Design review: an antibody Fv against a DUF3303 domain-containing protein from Chromatiales

Target, DUF3303 domain-containing protein: MKYLITISSRIGTEVPKPNDPPKLFAAVQAWNQLGLDEGRFDCVYGFSAGRGGVSIVNADSHEDLMRILRSSPMYHFANYDIQSLCDINTFWDIHLEAIS
Starting antibody, heavy (H:) and light (L:) variable domains, each numbered sequentially from its first residue: VH: QVQLVQSGAEVKKPGSSVKVSCKASGGSFLLSSISWVRQAPGQGLEWMGGIANFEDYINYAQKFQGRVTITADESTSTAYMELSSLRSEDTAVYYCAREDLTPLLRRDSDDPLGWIWGQGTTVTVSS VL: QSALTQPASVSASPGQSITISCTGTSSDIGDYGFVSWYQQHPGKAPKLLIFDDNYRPSGVSHRFSGSKSGNTASLTISGLQAEDEADYYCSSDENMIKMVFGTGTKVTVL

Structure prediction before any mutation:
């Protein structure tokens, strides 16, 4: 199953600050790259204005998705918005059947 | 394969300090955390503190705050725990345990979830 | 932090099922804590059985299962075997590297 993950950084808000931000950001970069290389993530992008990003994550269930996200070095410094995705052609096939 | 090898047994006098090392091999040390847990003879497991290597975040159990120092050296993939002002009740086996952030990213991996434990280091405090 | 409360011992005959309870506060177990279970044979380091309340890692027997309700987590061992005789510990972690262990349960196979 595919999930759209929108990530917003809590760094610079009411949450605890990272102890070593450059090291954290390097770790997040390495973690994301491994997920891309292994096909766990279809894509990972940062917002051009900063403070967040988006990814498409492959997971077998909502619970598997939760465990994947908790393993991120950024987990305690981020808020997550999660949307499940379906195939766009299947989406339209179902919609067309419903109005026929 | 991730493995943890700890330094050897130590005999210490009351009032002294001990420093136990925990060398990790395999995986990414940066994408891991190391915890320290002790077990006195005939007693249960007691968490002492830990370090998140990916940001150098350190958290100590309240009981050990002020006596324990946890550090890590990424260049040698080694974590350290130093316990000062030793007392006879500090006689225990001291374990390091590592948790990796990467196992769930690999779909076909047998990489272990949760904590991987070192072999333990016996520290005896006697006069 | 206070340890999580476990029964000191549980015993049963081979083939029976047992359940080990692990009780804490709402911040330890309830809505905020994630519970793991460890098996420890004498003279050995603990081994993970259950992760994240009820997730069983690859290589762990399906005879082990975890559950959580309210402020109590439970480990169930079905089809008890001689090699299951060991000490069992629950643990709870919240955010970044904060851990509380249970008091431990000795399982005896009769």
């Amino acid at each position: 199953m595919k999930y759209l993950i929108t990530i917003s950084s809590r760094i610079g808000t009411e949450v605890p600050k990272p102890n070593d931000p450059p090291k954290l950001f390097a770790a997040v970069q390495a973690w994301n790259q491994l997920g891309l290389d292994e096909g766990r993530f279809d894509c990972v992008y940062g917002f051009s204005a900063g403070r967040g990003g988006v990814s498409i994550v492959n997971a077998d269930s909502h619970e598997d998705l939760m465990r994947i996200l908790r393993s991120s070095p950024m987990y305690h410094f981020a808020n997550y918005d999660i949307q499940s995705l379906c195939d766009i052609n299947t989406f339209w096939d179902i919609h067309l059947e419903a109005i026929s | 394969q991730v493995q943890l090898v700890q330094s050897g047994a130590e005999v210490k006098k009351p009032g002294s300090s001990v420093k136990v090392s925990c060398k990790a091999s395999g995986g990414s040390f940066l994408l891991s955390s190391i915890s320290w847990v002790r077990q006195a003879p005939g007693q249960g497991l007691e968490w002492m503190g830990g370090i998140a290597n990916f940001e150098d975040y350190i958290n100590y159990a309240q009981k050990f705050q002020g006596r324990v120092t946890i550090t890590a050296d990424e260049s040698t993939s080694t974590a350290y725990m130093e316990l000062s002002s030793l007392r006879s009740e500090d006689t225990a086996v001291y374990y390091c345990a590592r948790e990796d952030l990467t196992p769930l990213l690999r779909r076909d991996s047998d990489d272990p979830l949760g904590w991987i434990w070192g072999q333990g280091t016996t520290v005896t405090v006697s006069s | 932090q206070s340890a999580l409360t476990q029964p000191a011992s549980v015993s049963a005959s081979p083939g029976q099922s047992i359940t080990i309870s692990c009780t804490g506060t709402s911040s330890d177990i309830g809505d905020y804590g994630f519970v793991s279970w460890y098996q420890q044979h004498p003279g050995k380091a603990p081994k993970l059985l259950i992760f994240d309340d009820n997730y069983r890692p690859s290589g762990v027997s399906h005879r082990f299962s975890g559950s959580k309700s309210g402020n109590t987590a439970s480990l169930t061992i079905s089809g008890l075997q001689a090699e299951d005789e060991a000490d069992y510990y629950c643990s709870s972690d919240e955010n970044m590297i904060k851990m509380v262990f249970g008091t431990g349960t000795k399982v005896t196979v009769l």

None of what follows has been tested at the bench; structures and outcomes alike are computed predictions.

1. The first design combined H:p.Asp56Arg and H:p.Leu105Trp. In CDR-H2, H:Asp56 formed a salt bridge with target Lys23, sat near the like-charged target Asp20, and made a backbone hydrogen bond to target Asn19. In CDR-H3, H:Leu105 packed against target Trp31, Leu34, Gly35 and Phe41. As a variant of the reference, the pair was predicted to be a far weaker binder of the target, so the reference stayed. The model could not place the variant reliably, so there were no new contacts to read. Arginine probably repelled Lys23, and tryptophan may have been too large for its site, but the two effects were not separated.

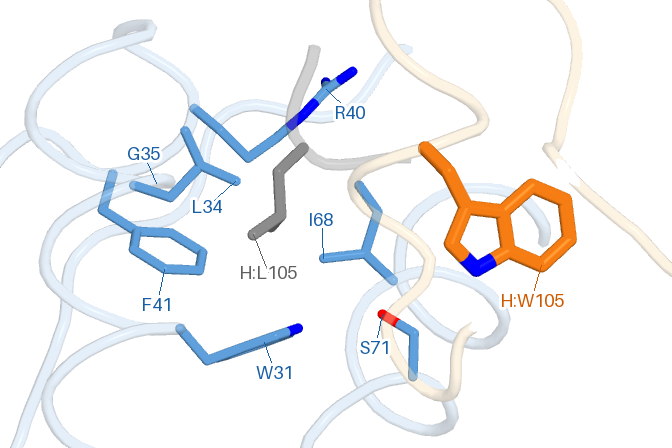
Close-up of H:p.Leu105Trp, laid onto the earlier design's pose, near target Trp31, Leu34, Gly35 and Phe41; the old side chain is gray, the new one orange and the target's residues blue. Here and below, any dashes link polar atoms that lie close in one sampled model; the text goes by what most predictions agree on, which may be fewer bonds.

2. The next design paired H:p.Leu105Met with L:p.Asn54Glu. H:Leu105 filled the same hydrophobic patch as before, while L:Asn54, in CDR-L2, hydrogen-bonded to target Arg67. The way I see it, this double replacement was a predicted loss for binding, and it was not carried forward. The new glutamate did form a salt bridge with Arg67, but the methionine made only slight contact with target Arg40, and several CDR-H2 contacts disappeared. The likeliest reading is that the added charge pair did not repay the lost hydrophobic packing.

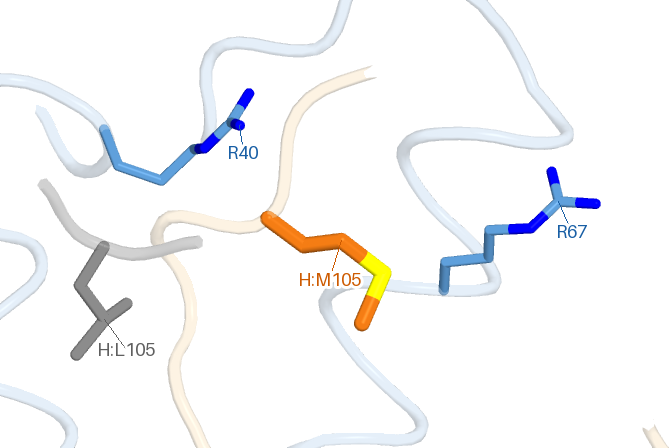
Close-up of H:p.Leu105Met, with the old binder laid onto the new pose, near target Arg40 and Arg67.

3. This design joined H:p.Arg107Lys and L:p.Met96Tyr. H:Arg107, in CDR-H3, hydrogen-bonded through its side chain to the backbone of target Gly39, close to the like-charged target Arg40. L:Met96, in CDR-L3, packed on target His76. The variant's predicted affinity for the target increased, and it became the new reference. H:Lys107 had no steady contact in the model, while L:Tyr96 still packed on His76. An aromatic ring plausibly suits the histidine better than methionine does, though the pair leaves the credit undivided.

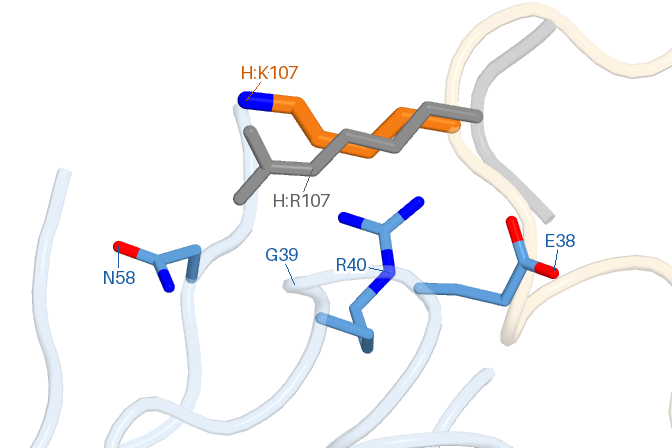
Close-up of H:p.Arg107Lys near target Glu38, Gly39, Arg40 and Asn58.

4. The replacements here were H:p.Leu31Trp and H:p.Arg106Lys. H:Leu31, in CDR-H1, packed on target Ala27, Ala30 and Trp31; H:Arg106, in CDR-H3, packed on target Leu34 and Glu38. Checked in silico, the pair looked like a severe binder downgrade, and the reference was kept. H:Trp31 lost Ala27 and H:Lys106 lost Leu34. Neighboring H:Leu30 also lost its packing on target Lys23 and Ala27, despite a new salt bridge from H:Glu99 to target Arg70. The bulk of tryptophan may have pushed the loop out of place.

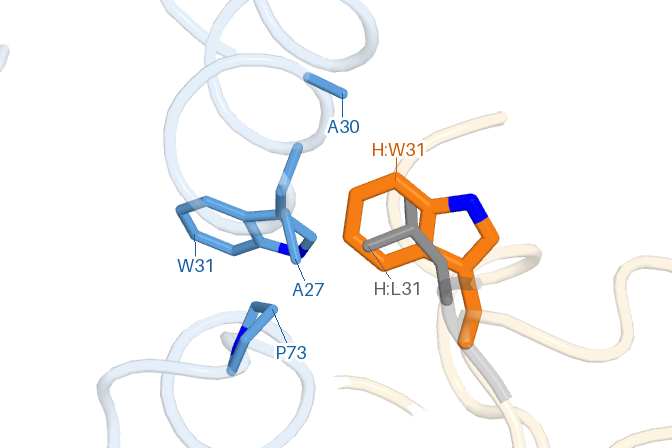
Close-up of H:p.Leu31Trp near target Ala27, Ala30, Trp31 and Pro73.

5. Next came H:p.Glu55Ser with L:p.Tyr55Thr. H:Glu55, in CDR-H2, hydrogen-bonded through its side chain to the backbone of target Asn19, shared a backbone-to-backbone hydrogen bond with target Asp20, and packed on target Leu24 and Phe77. L:Tyr55, in CDR-L2, packed on target Arg67. As a variant of the reference, this design was predicted to be a much weaker binder of the target and was set aside. H:Ser55 kept only the Leu24 packing, and L:Thr55 made slight contact with Arg67. Serine was probably too short to replace the acid's hydrogen bonding, though threonine may have contributed to the loss.

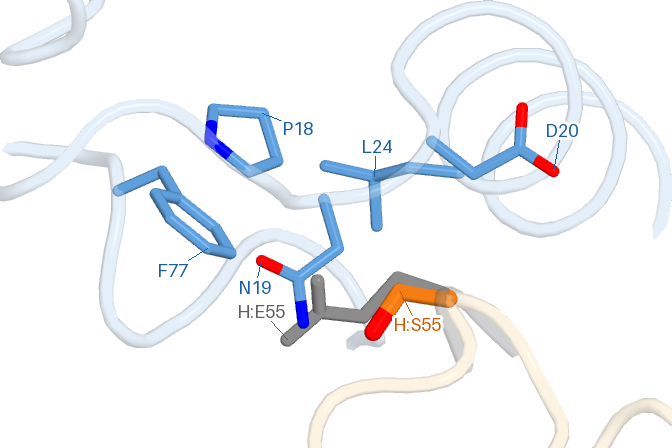
Close-up of H:p.Glu55Ser near target Pro18, Asn19, Asp20, Leu24 and Phe77.

6. This design carried H:p.Leu31Tyr and H:p.Thr102Ser. H:Leu31 packed on the target's Ala27, Ala30 and Trp31 as before, and H:Thr102, in CDR-H3, packed on target Leu34. The way I see it, the combination was a large predicted loss for binding, and the reference did not change. H:Tyr31 gained side-chain hydrogen bonds to the backbone of Ala30 and Trp31 but lost Ala27, and H:Ser102 made little contact with Leu34. Backbone hydrogen bonds from CDR-H2 to target Leu24 and Asp20 also vanished. The new polar contacts seemingly could not offset those losses.

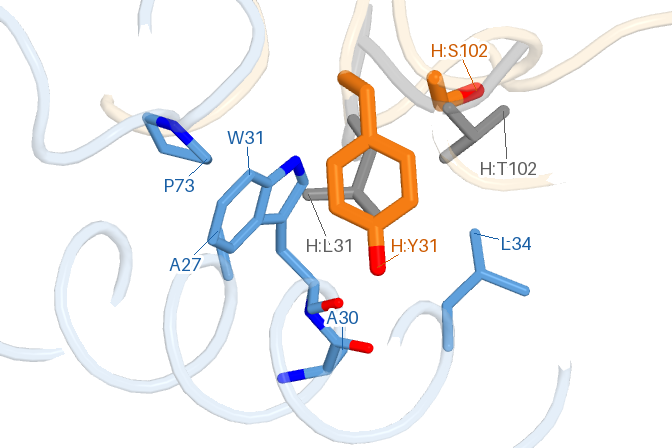
Close-up of H:p.Leu31Tyr and H:p.Thr102Ser near target Ala27, Ala30, Trp31, Leu34 and Pro73.

7. H:p.Tyr57Arg and L:p.Tyr55Trp were made together. H:Tyr57, in CDR-H2, made only marginal contact with target Asn19, while L:Tyr55 packed on target Arg67. The variant's predicted affinity for the target was maintained, and with no gain the reference stayed. H:Arg57 formed a side-chain hydrogen bond to the backbone of target Lys17, and L:Trp55 still packed on Arg67. The new hydrogen bond may have been offset by the like charge of Lys17; on the light chain, one aromatic simply took over from another.

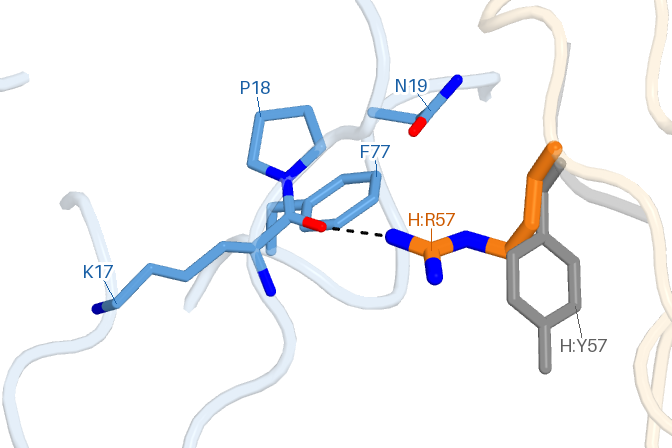
Close-up of H:p.Tyr57Arg near target Lys17, Pro18, Asn19 and Phe77.

8. H:p.Leu31Ser was tried alone, at the leucine that packed on target Ala27, Ala30 and Trp31. Checked in silico, it looked like a severe binder downgrade, and the reference held. H:Ser31 had no steady contact with the target, and backbone hydrogen bonds from CDR-H2 to target Leu24 and Asp20 were lost too. With no second replacement to blame, the likely cause is the missing hydrophobic side chain: small, polar serine cannot cover this greasy helix surface.

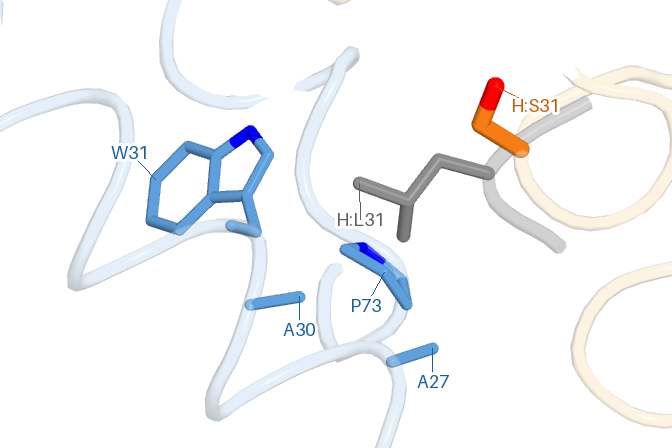
Close-up of H:p.Leu31Ser near target Ala27, Ala30, Trp31 and Pro73.

9. Two light-chain tyrosines were replaced, L:p.Tyr55Phe and L:p.Tyr96Leu. L:Tyr55 packed on target Arg67 and L:Tyr96 on target His76. As a variant of the reference, this design was predicted to be a weaker binder of the target, and it was dropped. Both new side chains kept those same contacts, so the contacts do not explain the result. The loss of aromatic character beside His76 is one possible cause.

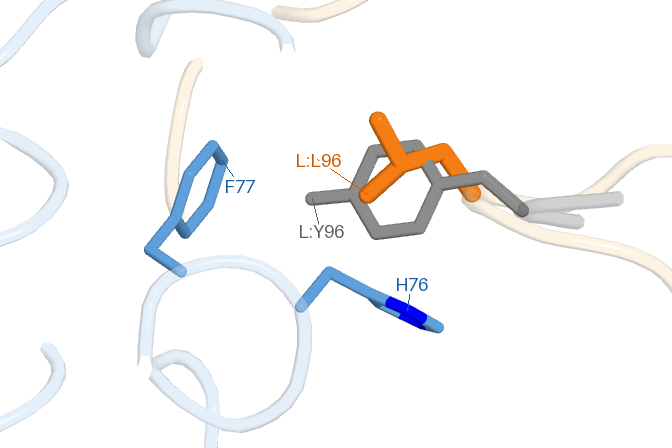
Close-up of L:p.Tyr96Leu near target His76 and Phe77.

10. H:p.Glu55Asp was a single replacement, shortening the acid that hydrogen-bonded to target Asn19 and Asp20 and packed on target Leu24 and Phe77. The way I see it, this was a predicted gain for binding, and the variant became the new reference. H:Asp55 made side-chain hydrogen bonds to the backbone of both Asn19 and Asp20, added a backbone hydrogen bond to Asn19, and packed on target Pro18 and Asn19. H:Tyr57 now packed on Asn19 and L:Tyr96 on Phe77. The shorter acid seems to fit this loop better while keeping its hydrogen-bonding ability.

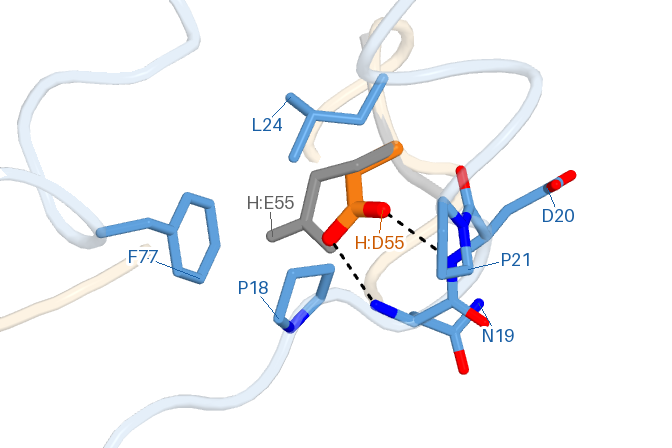
Close-up of H:p.Glu55Asp near target Pro18, Asn19, Asp20, Leu24 and Phe77.

11. The following design combined H:p.Leu31Ile with L:p.Asn95Leu. H:Leu31 still packed on target Ala27, Ala30 and Trp31; L:Asn95, in CDR-L3, lay at the edge of target His76. The variant's predicted affinity for the target decreased, so the reference remained. H:Ile31 exchanged Ala27 for target Pro73, and L:Leu95 had no steady contact. Isoleucine is as hydrophobic as leucine but differently shaped, which may have cost the fit against Ala27; the leucine's share is unknown.

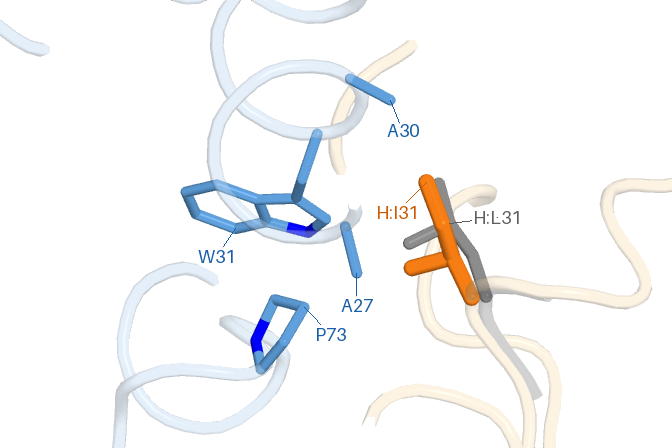
Close-up of H:p.Leu31Ile near target Ala27, Ala30, Trp31 and Pro73.

12. H:p.Leu30Ile and H:p.Asp55Asn came next. H:Leu30, in CDR-H1, packed on target Lys23 and Ala27, and H:Asp55 held the hydrogen bonds to target Asn19 and Asp20. Checked in silico, the pair looked like a severe binder downgrade and was not adopted. H:Ile30 lost Ala27, while H:Asn55 lost its hydrogen bonds and packed on target Leu24 instead. Removing the negative charge probably weakened the hold on the loop, although isoleucine may share the blame.

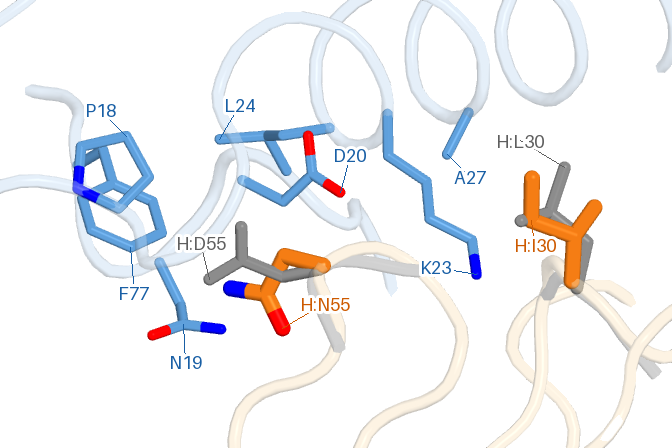
Close-up of H:p.Asp55Asn and H:p.Leu30Ile near target Pro18, Asn19, Asp20, Lys23, Leu24, Ala27 and Phe77.

13. This design changed neighboring CDR-H2 positions, H:p.Asn53Asp and H:p.Asp55Pro. H:Asn53 made marginal contact with target Lys23, and H:Asp55 was the hydrogen-bonding acid at target Asn19 and Asp20. As a variant of the reference, it was predicted to be a far weaker binder of the target, and the reference stood. The model gave no trustworthy placement, so no new contacts can be described. Proline has no polar side chain to replace the acid's hydrogen bonds, a likely part of the loss.

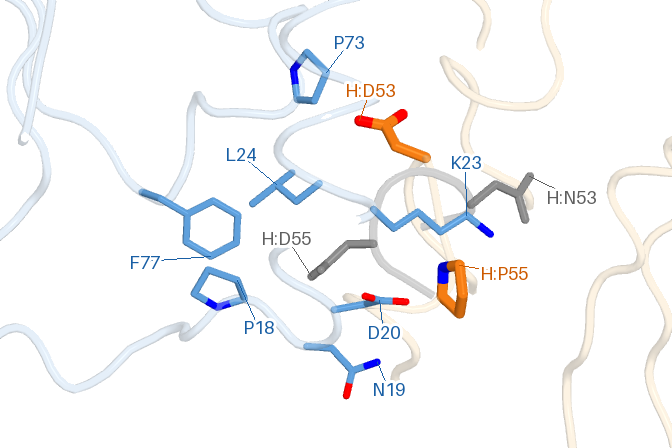
Close-up of H:p.Asp55Pro and H:p.Asn53Asp, laid onto the earlier design's pose, near target Pro18, Asn19, Asp20, Lys23, Leu24, Pro73 and Phe77.

14. H:p.Phe54Ile was joined to H:p.Leu101Phe. H:Phe54, in CDR-H2, packed on target Leu24 and Pro73 and shared a backbone hydrogen bond with Leu24. H:Leu101, in CDR-H3, packed on target Ser71 and Pro73 and made backbone hydrogen bonds to target Trp31 and Ser71. The way I see it, the pair was a large predicted loss for binding, and it went no further. H:Ile54 kept its contacts and added target Ala27, but H:Phe101 retained only the packing on Ser71, and H:Asp55 lost part of its grip. The larger ring at 101 may have disturbed the loop.

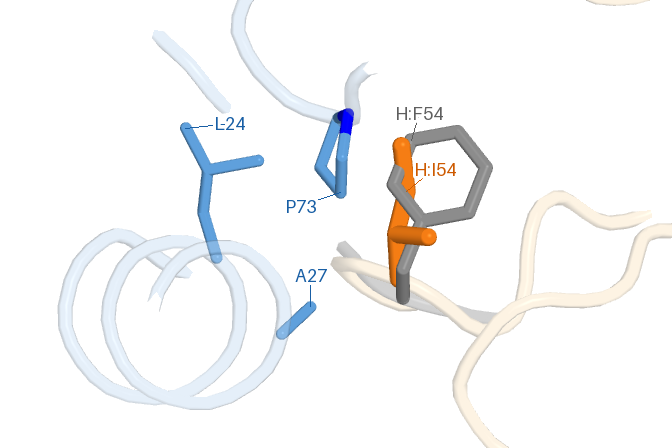
Close-up of H:p.Phe54Ile near target Leu24, Ala27 and Pro73.

15. H:p.Leu101Gln was paired with L:p.Tyr55Asn. H:Leu101 packed on target Ser71 and Pro73 alongside its backbone hydrogen bonds, and L:Tyr55 packed on target Arg67. The variant's predicted affinity for the target was maintained, so the reference was left unchanged. H:Gln101 kept the backbone hydrogen bonds and added one from its side chain to the backbone of Ser71, while L:Asn55 still packed on Arg67. The added polar contact may have balanced the lost hydrophobic packing.

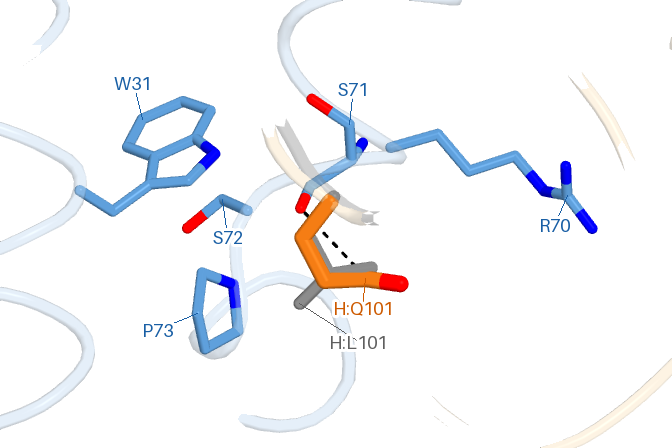
Close-up of H:p.Leu101Gln near target Trp31, Arg70, Ser71, Ser72 and Pro73.

16. L:p.Tyr55Phe was then tested by itself, at the tyrosine packed on target Arg67. Checked in silico, it looked like a wash, and the reference was retained. H:Asp55 and the rest of the interface were untouched, and L:Phe55 packed on Arg67 just as the tyrosine had. The hydroxyl group therefore appears dispensable. This also shifts suspicion for the earlier light-chain double replacement toward leucine at L:96, though that pair was judged against an earlier reference.

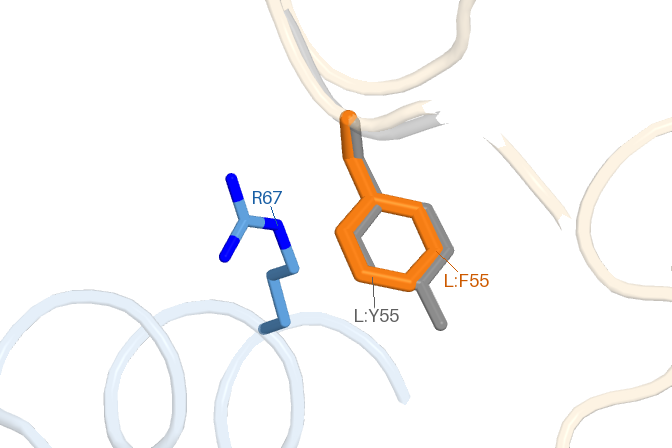
Close-up of L:p.Tyr55Phe near target Arg67.

17. The last design combined H:p.Ile34Asp and L:p.Asn95Gly. H:Ile34, in CDR-H1, had no steady contact with the target, and L:Asn95 only grazed target His76. As a variant of the reference, the pair was predicted to be a stronger binder of the target, and it became the new reference. Neither new residue gained a firm contact. Elsewhere, H:Lys107 picked up a side-chain hydrogen bond to the backbone of target Gly39, while H:Glu74 lost its salt bridge with target Lys23. These contacts do not clearly explain the gain, and the two replacements were never separated.

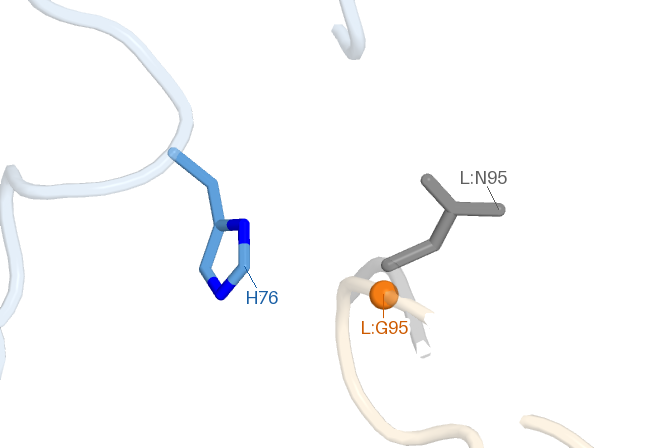
Close-up of L:p.Asn95Gly near target His76.

That last design was the best overall, and was predicted to bind far better than the starting antibody. It carries H:p.Ile34Asp, H:p.Glu55Asp, H:p.Arg107Lys, L:p.Asn95Gly and L:p.Met96Tyr.

Final antibody: VH: QVQLVQSGAEVKKPGSSVKVSCKASGGSFLLSSDSWVRQAPGQGLEWMGGIANFDDYINYAQKFQGRVTITADESTSTAYMELSSLRSEDTAVYYCAREDLTPLLRKDSDDPLGWIWGQGTTVTVSS VL: QSALTQPASVSASPGQSITISCTGTSSDIGDYGFVSWYQQHPGKAPKLLIFDDNYRPSGVSHRFSGSKSGNTASLTISGLQAEDEADYYCSSDEGYIKMVFGTGTKVTVL

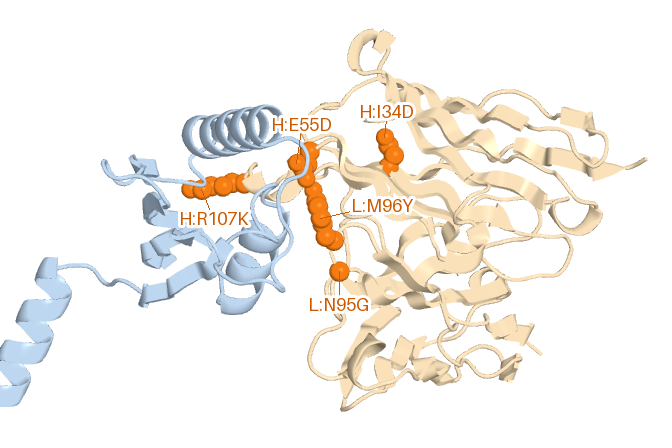
The whole final complex, with the target pale blue, the binder pale orange, and the side chains that differ from the start shown as orange spheres.

What this target wants from a binder

The predictions favor a leucine at H:31 against target Ala27, Ala30 and Trp31. Serine alone was costly there, and tryptophan, tyrosine and isoleucine all appeared in losing pairs. At H:55 they favor a short acid facing target Asn19 and Asp20: aspartate improved on glutamate by itself, while serine, asparagine and proline came only in losing pairs. Leucine also looks best at H:105, over target Trp31, Leu34, Gly35 and Phe41, though neither methionine nor tryptophan was tested alone.

Beside target His76, an aromatic at L:96 is favored with less certainty. L:55 is forgiving: phenylalanine alone changed nothing, and tryptophan and asparagine sat in neutral pairs. H:101 accepted glutamine in a neutral pair, whereas phenylalanine appeared in a losing one. Acids at H:56 and L:52 match the positive charges of target Lys23 and of Arg67 and Arg70, but L:52 was never varied and H:56 only within a pair.

The predictions advise against polar or bulky side chains at H:31, against giving up the acid at H:55, and against trading hydrophobic packing at H:105 for a new charge elsewhere. The benefit of the H:34 and L:95 replacements remains unexplained, and testing each alone would show which one matters.